# A Minibinder for a RelE/ParE Family Toxin

The target was a RelE/ParE family toxin from a type II toxin-antitoxin system of Limosilactobacillus ingluviei.

Target sequence: MEVNYYHDQHGKSEIGEFIDRLAHSSQKQDVAVLKKLAYQIELLKGLGTNLGMPQAKFLKGYRHKLWELRPLPERVFYTTWDGKAFLLVSHYTKKQNKTDPRQIERALNLIDDWERRHRNG

Starting design: DKFSVADFEKMFKELLSAVKSAQKGGNKKELEKMVKKLKSMSFEDLLKLLSYVVSVFEKEFDNGSASDEEEDEVIQRVIRILLELLREKKASQ

The site comprised a helical stretch of the target, bearing K35, K36, Y39, Q40, L43 and L47, and the loop from N50 to Q55. The 93-residue binder met it with helices 3 and 4. All structures and binding effects described here, however plausible, were computed rather than measured.

## F43V+F61N+D62E+L83V

Should these substitutions be made, the prediction ran, recognition of the target would deteriorate sharply. Binder F43 had rested on target N50, F61 on target A32, K35 and K36, and L83 on target L43 and L47, while D62 paired with target K36. The mutant could not be placed reliably, perhaps because it shed so much nonpolar surface.

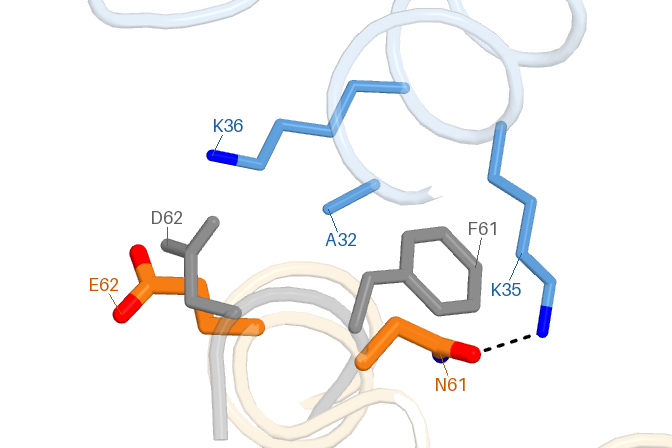
F61N and D62E near target A32, K35 and K36, with old side chains gray, new ones orange and target residues blue. Here and below, any dashes link polar atoms that lie close in one sampled model; some don't hold up in repeat predictions, and the text doesn't count them.

## K29A+E58M+K90R

Relative to the working design, still the starting sequence, this set weakened the predicted association. In helix 3, M58 lay against target K36, Y39 and Q40 but lacked the glutamate's hydrogen bond to Q40, a plausible cost. Binder position 29 stayed clear of the target, and position 90 still only grazed target N50.

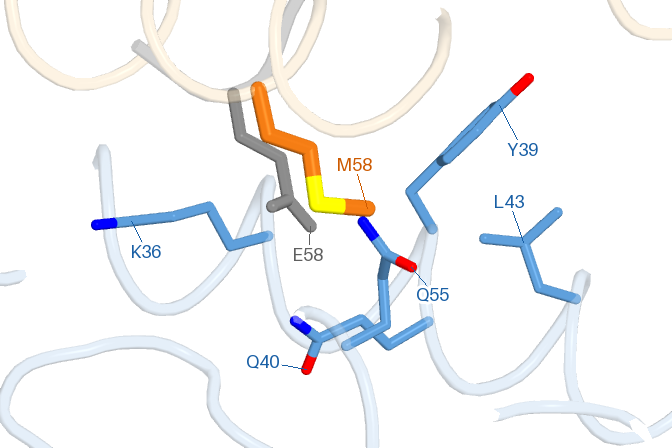
E58M beside target K36, Y39 and Q40.

## S51R+V54K+S55G+K90L

Judged against the working design, this mutant's predicted hold was far looser, with no dependable pose. Both helix 3 serines had hydrogen-bonded to target Q55, and V54 had nestled against target Y39, L43 and Q55. Placing a charge on that largely nonpolar patch was probably unfavorable.

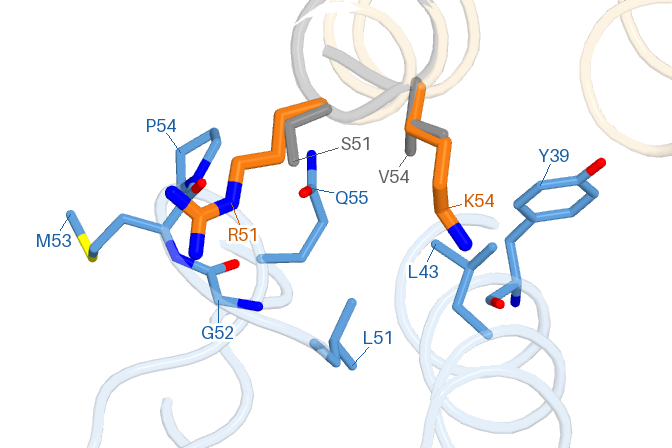
V54K and S51R, overlaid on the earlier pose, near target Y39, L43 and Q55.

## E58Y+D62W

Following these substitutions, the binder was predicted to bind much more weakly, and its position became uncertain. Bulky aromatics replaced the helix 3 acids that had engaged target Q40 and K36, suggesting that this lysine-bearing edge preferred negative charge.

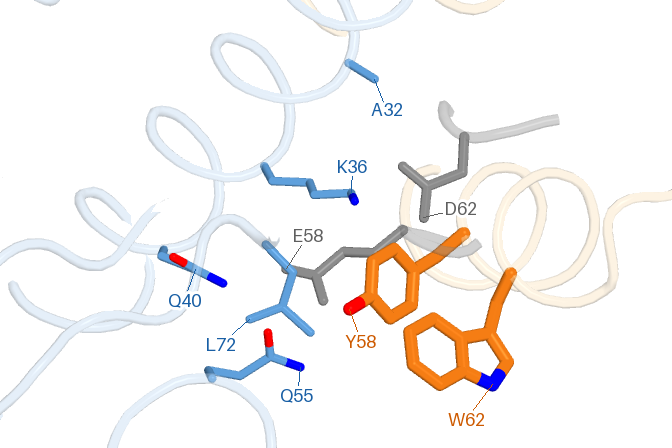
E58Y and D62W near target K36 and Q40.

## S51Q+F57Y+R87E

With these substitutions, recognition was expected to continue essentially unaltered. The longer binder Q51 kept hydrogen bonding to target Q55 and reached the backbone of target G52 and M53. Binder Y57 added a hydrogen bond to target Y39, and E87, in helix 4, met target G46. These extra contacts brought no evident advantage.

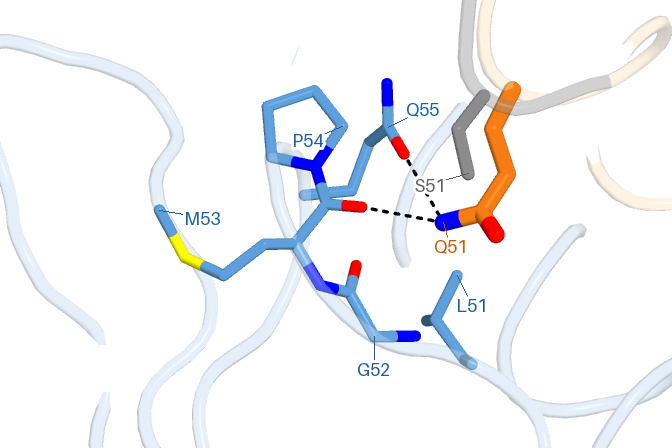
S51Q beside target G52, M53 and Q55.

## S51Q+S55T+F57Y

Relative to the working design, this combination scarcely altered the predicted association. Binder Q51 again reached the loop backbone, while T55 kept the hydrogen bond to target Q55 and added packing on target P54. Binder Y57 lay against target Y39, as phenylalanine had.

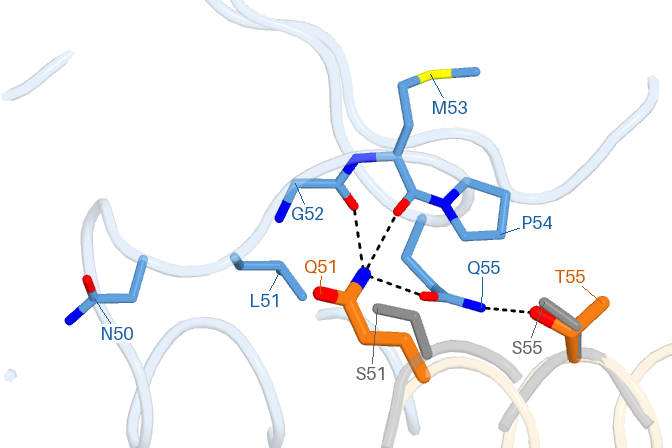
S51Q and S55T along the target loop from N50 to Q55.

## S51N+F57I+D62I+L83I

Judged against the working design, this mutant's computed hold was much looser, and no trustworthy pose emerged. The binder lost its ring against target Y39 and its salt bridge to target K36, while the side chains facing target Q55 and L43 were reshaped. No single cause could be separated.

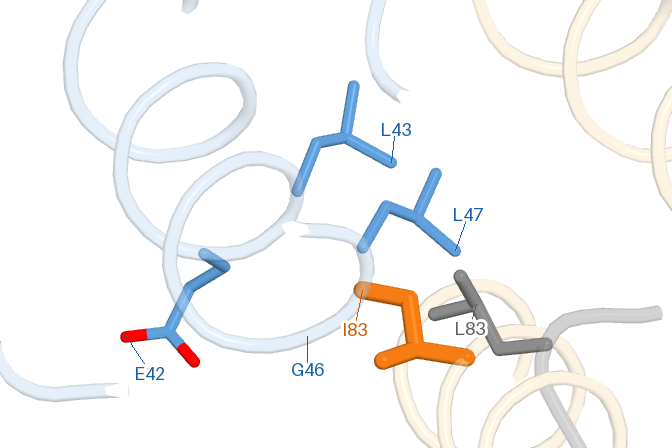
L83I near target E42, L43, G46 and L47.

## F43R+E58K+L83M

Following these substitutions, predicted binding was far weaker, with no settled placement. Binder K58 put a positive charge where glutamate had adjoined target K36, so repulsion was a reasonable suspicion. The side chains that had covered target N50, L43 and L47 changed too.

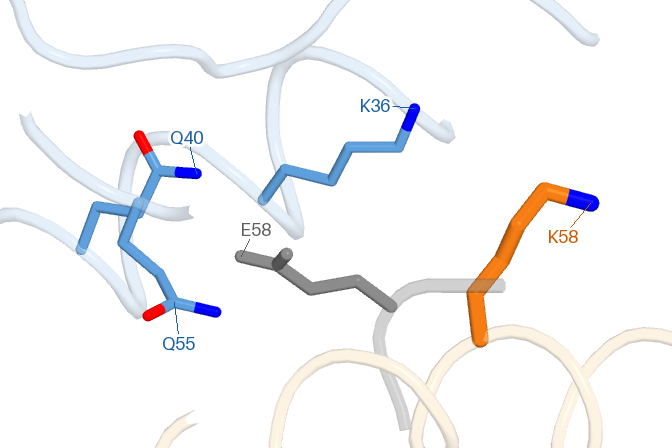
E58K, overlaid on the earlier pose, near target K36, Q40 and Q55.

## F57Y+F61L+G64S

Should this set be introduced, the models indicated, recognition would remain about the same. Binder Y57 stayed on target Y39, while the smaller L61 kept target K35 but left A32 and K36. In the binder's loop, S64 lost glycine's faint touch on target K28. A new salt bridge between binder D72 and target K35 may have compensated.

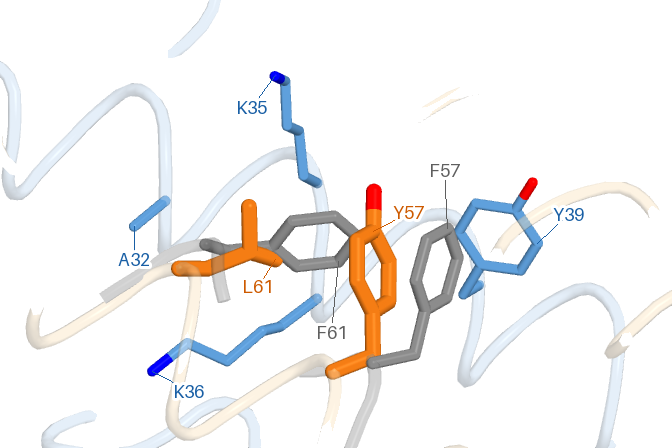
F61L and F57Y beside target A32, K35, K36 and Y39.

## E58D+F61Y+L83E

Relative to the working design, these substitutions greatly weakened the modelled association and left the pose unresolved. Binder E83 brought a charge to where leucine had met target L43 and L47, a likely mismatch. The shorter D58 may also have missed target Q40, and Y61 added a hydroxyl near target A32.

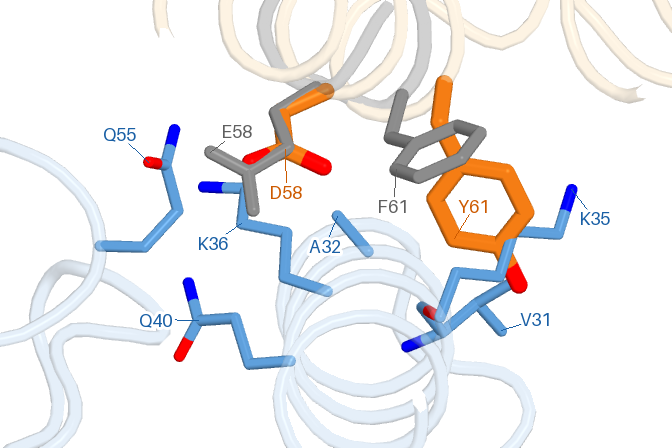
F61Y and E58D, overlaid on the earlier pose, near target A32, K35, K36 and Q40.

## V54M+Q76E+K90R

Judged against the working design, this mutant's predicted hold was far firmer, and it became the new working design. Binder M54 touched target Y39, L43 and Q55, as valine had, but its longer, flexible chain may have filled the space better. In helix 4, E76 added a hydrogen bond to target Y39, while R90 merely brushed target N50. Binder F61 also gained contact with target Y39 as I79 lost it.

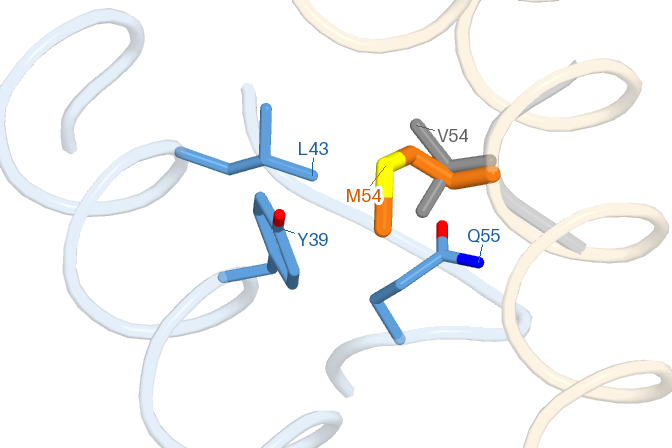
V54M among target Y39, L43 and Q55.

## F57D+R87W

Following this pair, the binder was predicted to bind far more weakly and lacked a credible pose. Binder D57 replaced the ring on target Y39 with a small charged group, probably a poor partner. W87 added a bulky ring where arginine had skimmed target G46.

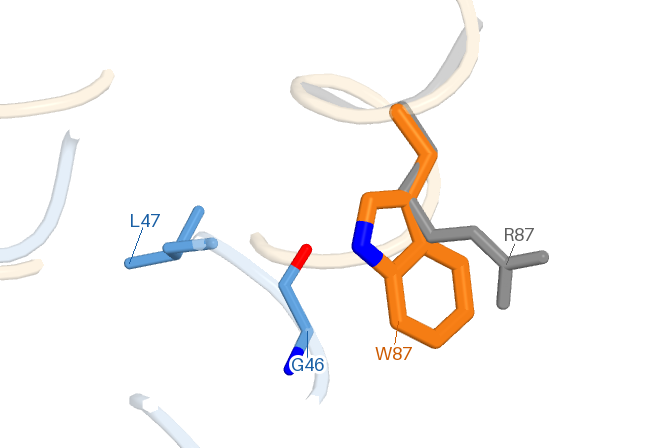
R87W, overlaid on the earlier pose, near target G46 and L47.

## M54V+A66V+V78L+R90Q

With these substitutions, recognition was expected to deteriorate severely. Binder V54 retained target L43 and Q55 but lost Y39. V66 only grazed target K35, Q90 brushed target G46, L47 and N50, and L78 made no lasting contact. The result supported methionine at binder position 54, without isolating it.

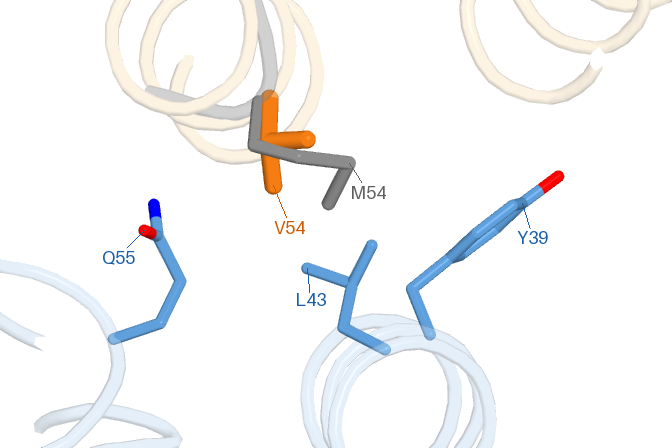
M54V among target Y39, L43 and Q55.

## E58D+E76Q+R90F

Relative to the working design, this set markedly weakened the predicted association, and no reliable pose remained. It shortened the binder acid that bonded to target Q40, neutralized the one that bonded to target Y39, and put a ring near target N50. Either polar change could have contributed.

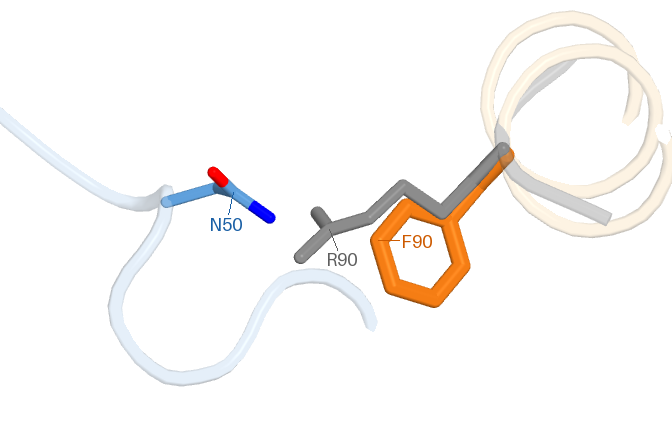
R90F, overlaid on the earlier pose, near target N50.

## L47K+S51Q+S55T+R80L

Judged against the working design, this mutant's modelled hold was firmer, and it was carried forward. Binder K47 kept leucine's packing on target L47, also lay against target N50 and hydrogen-bonded to its backbone. Binder Q51, replacing a serine that now scarcely touched the loop, packed on target L51 and bonded to G52, M53 and Q55. Binder T55 preserved the bond to target Q55, L80 made no stable contact, and L83 left target L43 and L47.

S51Q+S55T had been roughly neutral alongside F57Y, so K47 or the changed background may have made the difference.

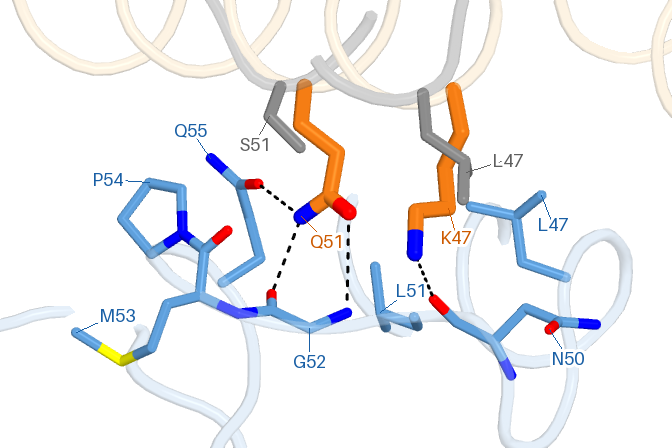
S51Q and L47K beside target L47 and the loop from N50 to Q55.

## F61L+E84K

Following these substitutions, the binder was predicted to bind more strongly, and both were kept. Binder L61 retained only target K35, leaving A32, K36 and Y39, while K84 stayed off the interface. Binder E76 traded its hydrogen bond with target Y39 for a salt bridge to K35, L50 met target L43, and the backbone of G64 bonded to target K28. The smaller leucine may have permitted this resettling, although an earlier mutant containing it had been neutral.

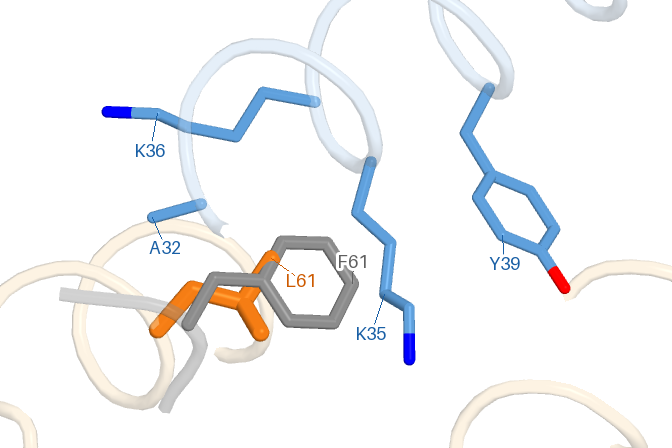
F61L beside target A32, K35, K36 and Y39.

## The resulting design

That last mutant was the best overall, with a confidently modelled interface and far better predicted binding than the start. It carried L47K+S51Q+V54M+S55T+F61L+Q76E+R80L+E84K+K90R.

Final sequence: DKFSVADFEKMFKELLSAVKSAQKGGNKKELEKMVKKLKSMSFEDLKKLLQYVMTVFEKELDNGSASDEEEDEVIERVILILLKLLREKRASQ

In its final model, helix 4 engaged broadly: binder I79 and L80 lay on target Y39, L83 on target E42 and L43, and L86 on target L47. Binder R87 paired with target E42, and R90 bonded to the backbone of target L47.

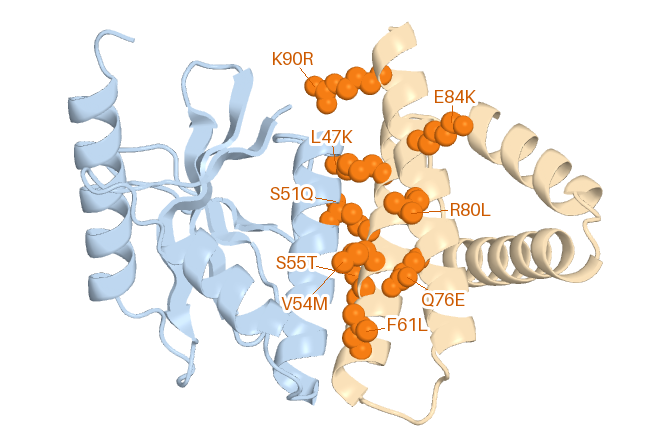
The final complex, with the target pale blue, the binder pale orange and substituted side chains as orange spheres.

## What the target wanted

The predictions favored nonpolar cover over target Y39 and L43, with methionine at binder position 54, an aromatic ring at 57 and leucine at 83. Beside it, they favored acids at binder positions 58, 62 and 76, facing target Q40, K36 and K35, with leucine sufficing at 61. Along the target loop, they favored hydrogen-bond donors: binder K47 and Q51 for the backbone, and serine or threonine at 55 for target Q55.

The changes to avoid were charges at binder positions 54, 57 or 83 and replacement of E58 or D62. Because substitutions always came in groups, these individual preferences remained inferences.